# Tuning a minibinder against trans-aconitate 2-methyltransferase

The starting design was an 85-residue helical minibinder aimed at trans-aconitate 2-methyltransferase.

Target sequence: MTYPDGPLPDLAPEQETMFESAALTYARHRRGLPEAAVRLLAGTLRGRPSPVLLDLGTGTGQVPLALLSASAELTRIEAVDVSPQMLHQARQALTPVLGHCTLTLVHAAADAYEPLATLPGEPDSGPDLITFCRSYHWMNGPAVLEMADRVATPGAAVAIMGDGSLWTHDADWTRALRELIQRYLGAERRAGTRRAYAEPRRSYEEDLADSAFKDVTEHLFPVTRAWAPHEVLGYLRTTSFAAPELFAGRHQAFEDEALALLHAHVVDGSLVEEATFRVLLARRPEGAR

Starting binder: MSLFEEFSEEQQEAVREVFARIAEAMGGSEDDDSGPQREAVYSIIKKEGLSAEQIKELAEEVAEHVKEEGGINYTDFEKLVEKVK

This is the structural model for those sequences.
């Protein structure tokens, strides 16, 4: 079954069960935002009369949920994602906590999306905060930032956020795991910081510098994560570089070897990841629109 | 349940190659979050009803696009799907 672009349709019960399971597996193996980062985001909305969030690549709704929980006093949320499975999970997570906030879930690619939920007769009803949490790299950055400039209110903020992946971190166990993945999938298919076939993409900072939102500040929030070996395997199944289908009939053999490798690296009952949750918070320069 | 399982075995082989090209381009990103994007890629291919041979051609087009542009977004992927349709 395929979905048209636009507002998220209701699913039949059997379809909800199927997609709910996939989205639940994804949500189980991805982590939420650090509290300090949520406070930073909520700060961009403070003092606004009717705060509106546009969350691009919303996934299971982690950013809207965090902001609603932090009492950001949001009046409207537009949450956009290419996955109807994630959007149905986001609906379930957000609906109980919306209060008076209006939620619009949109099945679309963010760089092909123009907000259709602008309220008639409210010319300043556009977003006050536009967020990309672990999602910007799948979008045409210049195009989506241009759309943001067209729709955002005066003084609006853009936040591009993420905390990297196990693939990019440098610990003994992550290095050993990367080598194992490369043995199964080939070194030419490495999903690292250096691509075999192409020039590196432009940085987020370069995109922002060329946009209307060129007054940029960087905010870093250290996080330490403890993993059980099975949790690492669950995470890998959700990644671009170790998705089960990439291994064809060898995925079970890979997971058996990976589990043994990870157990050999456990120290004090867990595998430790040191990461940094990074927020690039961007605004139009003072005196601009 | 992944839409990948709904493809025939011949289609699955071709789709695996399409996604492998996308994953190599997008993997190693500081903020790699490819789960939702993987299902969307499968959905686009399924929606257009591409044959296994068209999907193999799509894999080549994706590889060329990634080589020239350093990555691929959904809008570009949809254009490539239209090209091989």
């Amino acid at each position: 079954m395929t979905y048209p672009d636009g507002p998220l349709p209701d699913l039949a019960p059997e379809q909800e069960t199927m997609f709910e399971s996939a989205a639940l597996t994804y949500a189980r193996h991805r982590r939420g935002l650090p509290e300090a980062a949520v406070r930073l985001l909520a700060g961009t909305l403070r003092g606004r009369p009717s705060p509106v969030l546009l969350d691009l690549g919303t996934g299971t709704g982690q950013v809207p949920l965090a902001l609603l929980s932090a009492s950001a006093e949001l009046t409207r949320i537009e949450a956009v994602d290419v996955s109807p499975q994630m959007l149905h999970q986001a609906r379930q997570a957000l609906t109980p906590v919306l209060g008076h906030c209006t939620l619009t879930l949109v099945h679309a690619a963010a760089d092909a999306y123009e907000p259709l939920a602008t309220l008639p007769g409210e010319p300043d009803s556009g977003p006050d905060l536009i967020t990309f949490c672990r999602s910007y790299h799948w979008m045409n950055g210049p195009a989506v930032l241009e759309m943001a400039d067209r729709v955002a209110t005066p003084g609006a903020a853009v936040a591009i956020m993420g905390d990297g992946s196990l693939w990019t971190h440098d610990a003994d166990w992550t290095r050993a795991l990367r080598e194992l993945i490369q043995r199964y999938l080939g070194a030419e298919r490495r999903a690292g910081t250096r691509r075999a076939y192409a020039e590196p993409r432009r940085s987020y900072e370069e995109d922002l510098a060329d946009s209307a939102f060129k007054d940029v500040t960087e905010h870093l929030f250290p996080v330490t994560r403890a993993w059980a070996p099975h949790e690492v395997l669950g995470y890998l199944r959700t990644t671009s570089f170790a998705a089960p289908e990439l291994f064809a009939g060898r995925h079970q053999a890979f997971e058996d070897e990976a589990l043994a490798l990870l157990h050999a690296h456990v120290v004090d009952g867990s595998l430790v990841e040191e990461a940094t949750f990074r927020v690039l918070l961007a605004r139009r320069p003072e005196g601009a629109r | 349940m992944s839409l990948f399982e709904e493809f025939s075995e011949e289609q699955q082989e071709a789709v695996r190659e399409v996604f492998a090209r996308i994953a190599e381009a997008m993997g190693g990103s500081e903020d790699d979050d490819s789960g939702p994007q993987r299902e969307a890629v499968y959905s686009i291919i399924k929606k257009e009803g591409l044959s296994a041979e068209q999907i193999k051609e799509l894999a080549e087009e994706v590889a060329e696009h990634v080589k020239e542009e350093g990555g691929i977004n959904y809008t570009d992927f949809e254009k490539l799907v239209e090209k091989v349709k």

The binder met the target mainly through its first two helices and the acidic loop between them. The binder's I22, M26, Q37 and Y74 gathered around the target's W138, while its R16, R38 and Y42 engaged the region around the target's E245.

All structures and outcomes here are computational predictions of the interface, not laboratory measurements. Each variant was compared with the template, meaning the best design up to that point. Mutations always refer to the binder.

## D33V and R38Q

The variant combining D33V in the acidic loop with R38Q in helix 2 was far less likely to bind, by the model. D33 had formed a salt bridge with the target's R30 and a hydrogen bond with its Y26. R38 had paired with the target's E245 and bonded to the backbone of R237 and T239.

The model could not place the variant reliably. Losing those charged interactions is a plausible cause, though neither mutation was tested alone. Both were dropped.

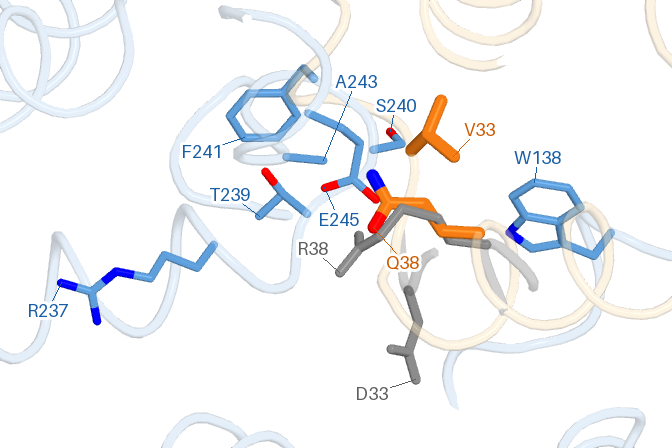
D33V and R38Q laid onto the earlier pose near target W138, R237, T239 and E245, with old side chains gray, new ones orange and target residues blue. Each close-up shows one of several predicted models, with close polar atoms joined by dashes; a bond that most other predictions lack is treated as absent in the text.

## F19Q

F19Q, in helix 1, was expected to enhance affinity. The phenylalanine had rested against the target's S240, whereas the glutamine lay against L246. A flexible, neutral amide may suit this partly polar surface better than a bulky ring. This variant became the template.

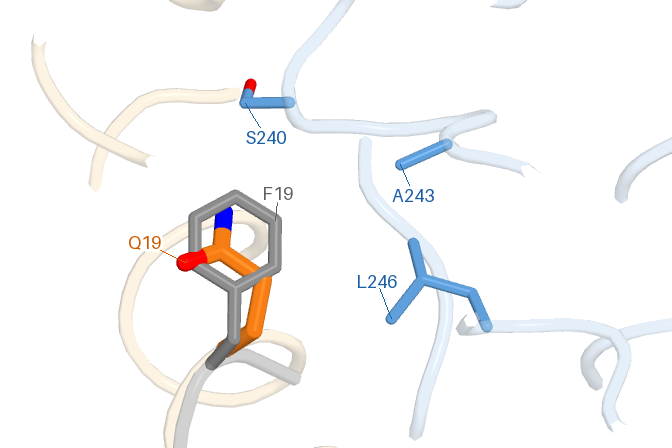
F19Q with target S240, A243 and L246.

## F4W and E69G

Pairing F4W near the N-terminus with E69G in helix 3 gave what was expected to be a weaker binder. Tryptophan touched the target's E245 just as phenylalanine had, and glycine gave up a faint contact with the target's R201. The binder's V41 also lost touch with the target's W138.

The larger ring found no new partner, and glycine can destabilize a helix, so either could be responsible. Neither was kept.

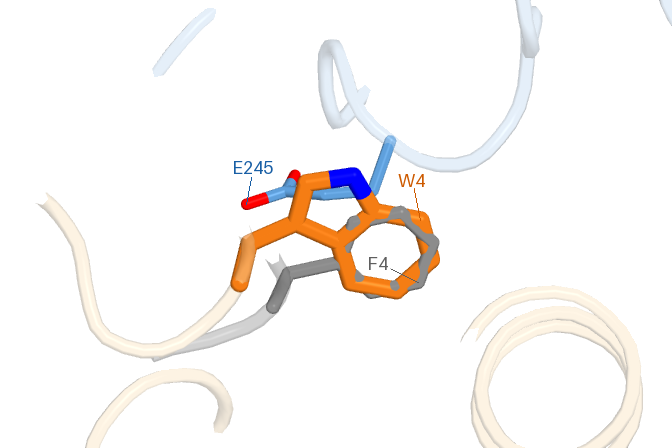
F4W beside target E245.

## Y74F

With Y74F in helix 4, predicted affinity was about the same. Phenylalanine kept the contact with the target's V82 and the backbone hydrogen bond to W138, but no longer pressed against A109 or W138. The hydroxyl therefore seemed dispensable. The template retained tyrosine.

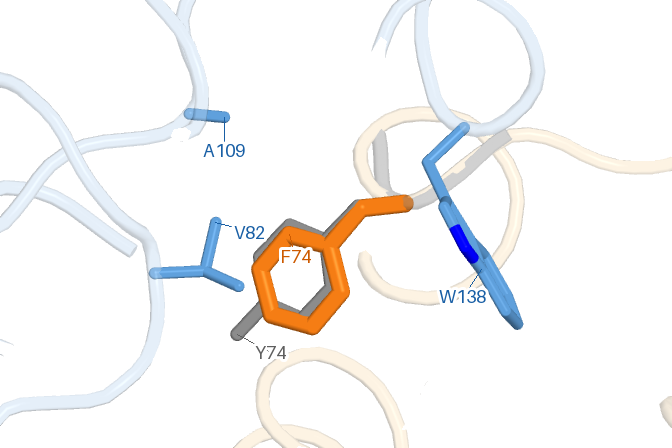
Y74F among target V82, A109 and W138.

## G27L and I44L

Together, G27L in helix 1 and I44L in helix 2 made the design more likely to bind, by the model. Glycine had made no lasting contact, but L27 reached the target's aromatic W167 and F241. Position 44 stayed clear of the target with either side chain, and the binder's D31 lost its contacts with the target's G162 and D163.

The new hydrophobic contact is a tempting explanation, but steadier helices or better internal packing could also have contributed. Both mutations entered the template, with the credit unresolved.

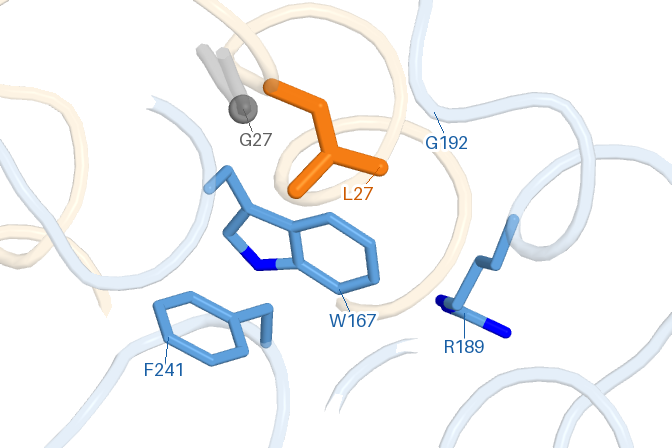
G27L with target W167, R189, G192 and F241.

## M26Q

M26Q, in helix 1, made little difference to the expected affinity. Methionine had touched the target's H137 and W138, while glutamine touched only H137. The binder's Q19 also lost a hydrogen bond that it made in the template to the target's S240 backbone. Neither loss appeared costly, and methionine stayed.

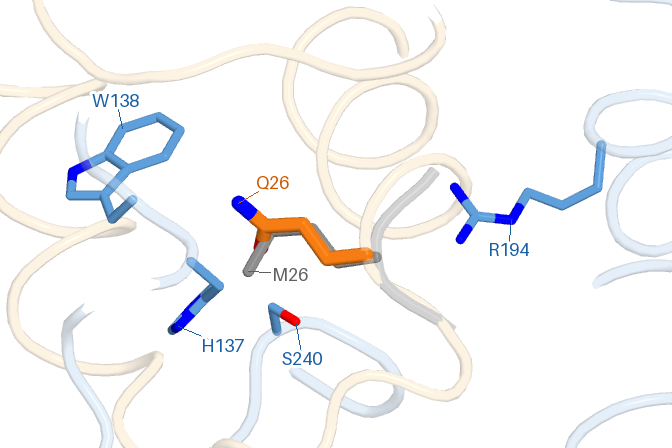
M26Q near target H137, W138, R194 and S240.

## E24R and L27I

Changing helix 1 with both E24R and L27I left the design about as likely to bind, by the model. E24 had leaned on the target's R189, whereas arginine only grazed R189 and L185. Isoleucine held on to the target's W167 but not F241. Even a charge reversal beside an arginine seemed tolerable in this pairing, though the template was left as it was.

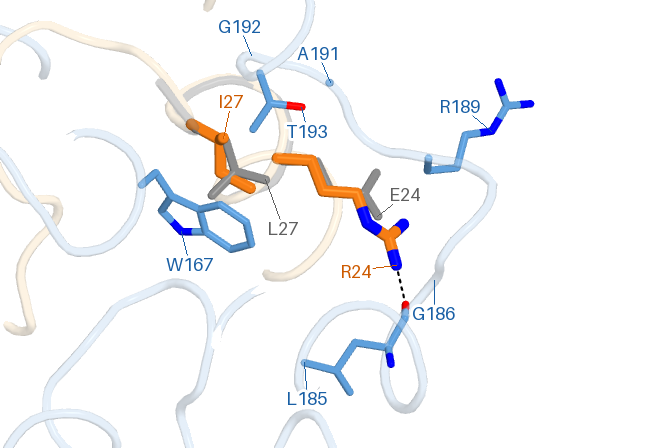
E24R and L27I with target W167, L185 and R189.

## P36I

P36I, just before helix 2, was expected to neither enhance nor reduce affinity. Proline had sat against the target's Y26 and M86, while isoleucine met G59 and D81.

Nearby, the binder's L27 gained contacts with the target's I181 and Q182, and its E30 lost a salt bridge with the target's R278. These shifts may have offset one another. The mutation was not adopted.

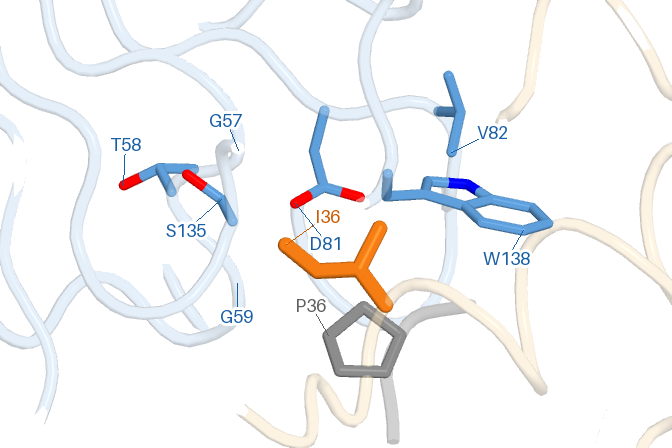
P36I near target G59, D81, V82 and W138.

## E39D

Shortening an acidic side chain in helix 2 with E39D left predicted affinity essentially level. Glutamate had only brushed the target's S83, Q85 and M86, whereas aspartate hydrogen-bonded to S83. Contacts elsewhere came and went, including the bond from the binder's Q19 to the target's S240, which disappeared. A new hydrogen bond did not translate into an overall gain, and glutamate remained.

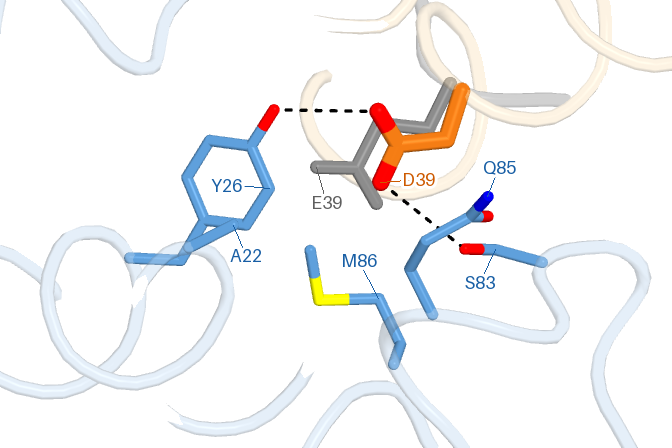
E39D beside target S83, Q85 and M86.

## G28Y

The loop mutation G28Y produced a binder expected to be about as strong as the template. Tyrosine lay against the target's W167, T168 and R194, where glycine had made only glancing contact with W167 and T168.

The binder's D32 gained hydrogen bonds to the target's S240, but its Q19 and R38 lost bonds to the backbone of that same target loop. The extra surface may simply have been traded for other interactions, and it was not carried forward.

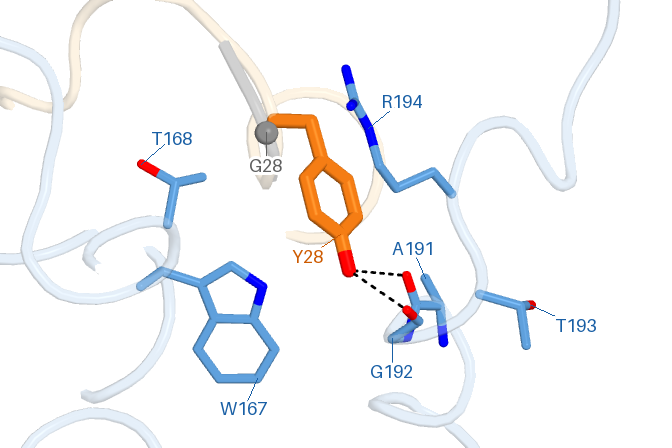
G28Y with target W167, T168 and R194.

## P36G

P36G was expected to yield a stronger binder. Glycine gave up proline's contact with the target's Y26 and only skimmed S83 and M86. Meanwhile, the binder's D31 left the target's R134, settled against G162 and hydrogen-bonded to the backbone of D163 and G164.

Since isoleucine here had brought no gain, removing proline was evidently not enough. Glycine's small size or backbone freedom may have let the acidic loop seat better. This variant became the template.

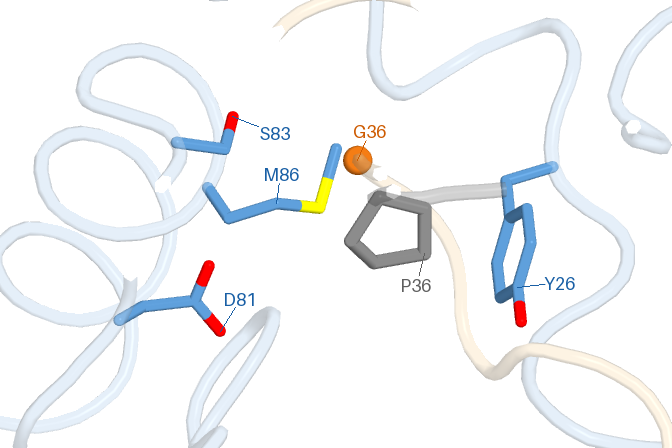
P36G near target Y26, D81, S83 and M86.

## Q19D

Q19D, in helix 1, was expected to reduce affinity. Aspartate still touched the target's L246 but lacked glutamine's hydrogen bond to the S240 backbone. The binder's R16, A23 and R38 also lost contacts along this stretch of the target, although its D33 gained a salt bridge with the target's R30.

Other variants had shed the S240 bond without harm, so that loss alone is an incomplete explanation. A short, charged side chain may also sit poorly against leucine. Glutamine was retained.

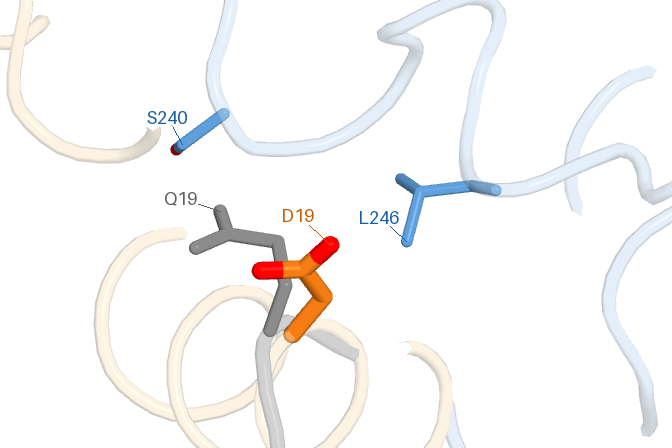
Q19D with target S240 and L246.

## L27Q

By the model, L27Q left the likelihood of binding roughly unchanged. Like isoleucine before it, glutamine kept the contact with the target's W167 and lost F241. This suggests that position 27 needed neither F241 nor a strictly hydrophobic side chain. Leucine stayed in the template.

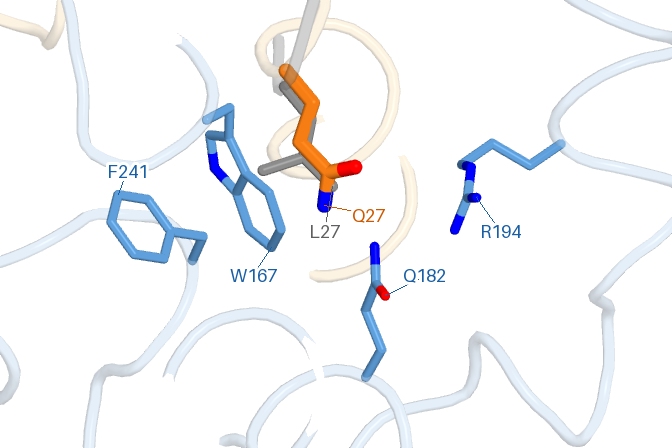
L27Q near target W167, Q182, R194 and F241.

## M26Y

M26Y had no clear effect on expected affinity. Methionine in this template touched the target's W138, and tyrosine added H137. The binder's D32 exchanged contacts with the target's G164 and S165 for a hydrogen bond to S240, while its R38 lost a bond to the target's T238 backbone. Position 26 again seemed permissive, and methionine was kept.

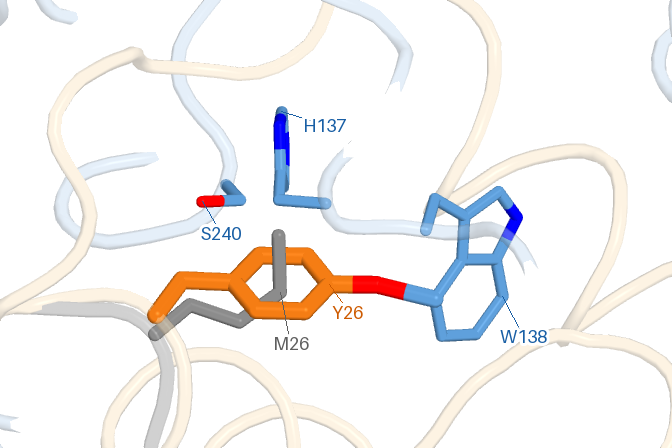
M26Y beside target H137, W138 and S240.

## The final design

The best design overall carried F19Q, G27L, P36G and I44L. It had a confidently modelled interface and was expected to be a much stronger binder than the starting design.

Final binder: MSLFEEFSEEQQEAVREVQARIAEAMLGSEDDDSGGQREAVYSLIKKEGLSAEQIKELAEEVAEHVKEEGGINYTDFEKLVEKVK

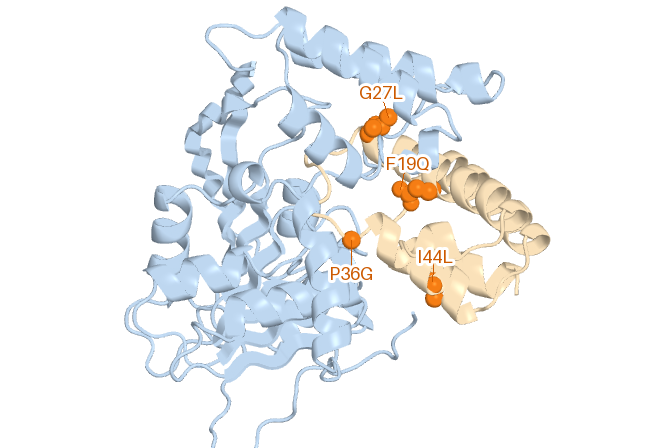
The final complex, with the target pale blue, the binder pale orange and the side chains that differ from the start as orange spheres.

## What this target wants

The predictions favor a binder that surrounds the target's W138, here with the largely nonpolar I22, M26, V41 and Y74, plus Q37 and N73. Binder R16, R38 and Y42 engage the target's E245, with R38 supplying a complementary charge. In the binder's acidic loop, D31 bonds to the target's D163 and G164 backbone, while E30 and D32 pair with the target's R278 and R31.

At binder position 19, the model prefers neutral glutamine to phenylalanine or aspartate, and at 36 it prefers glycine to proline or isoleucine. It favors a side chain at 27 that reaches the target's W167, though that gain was only seen together with I44L. Position 26 accepts varied chemistry, and 74 accepts either tyrosine or phenylalanine.

The predictions argue against removing the charges at 33 and 38 together, or combining F4W with E69G. They also give no reason to add contact for its own sake: tyrosine at 28 touched more of the target without a predicted benefit, while glycine at 36 touched less and improved predicted affinity.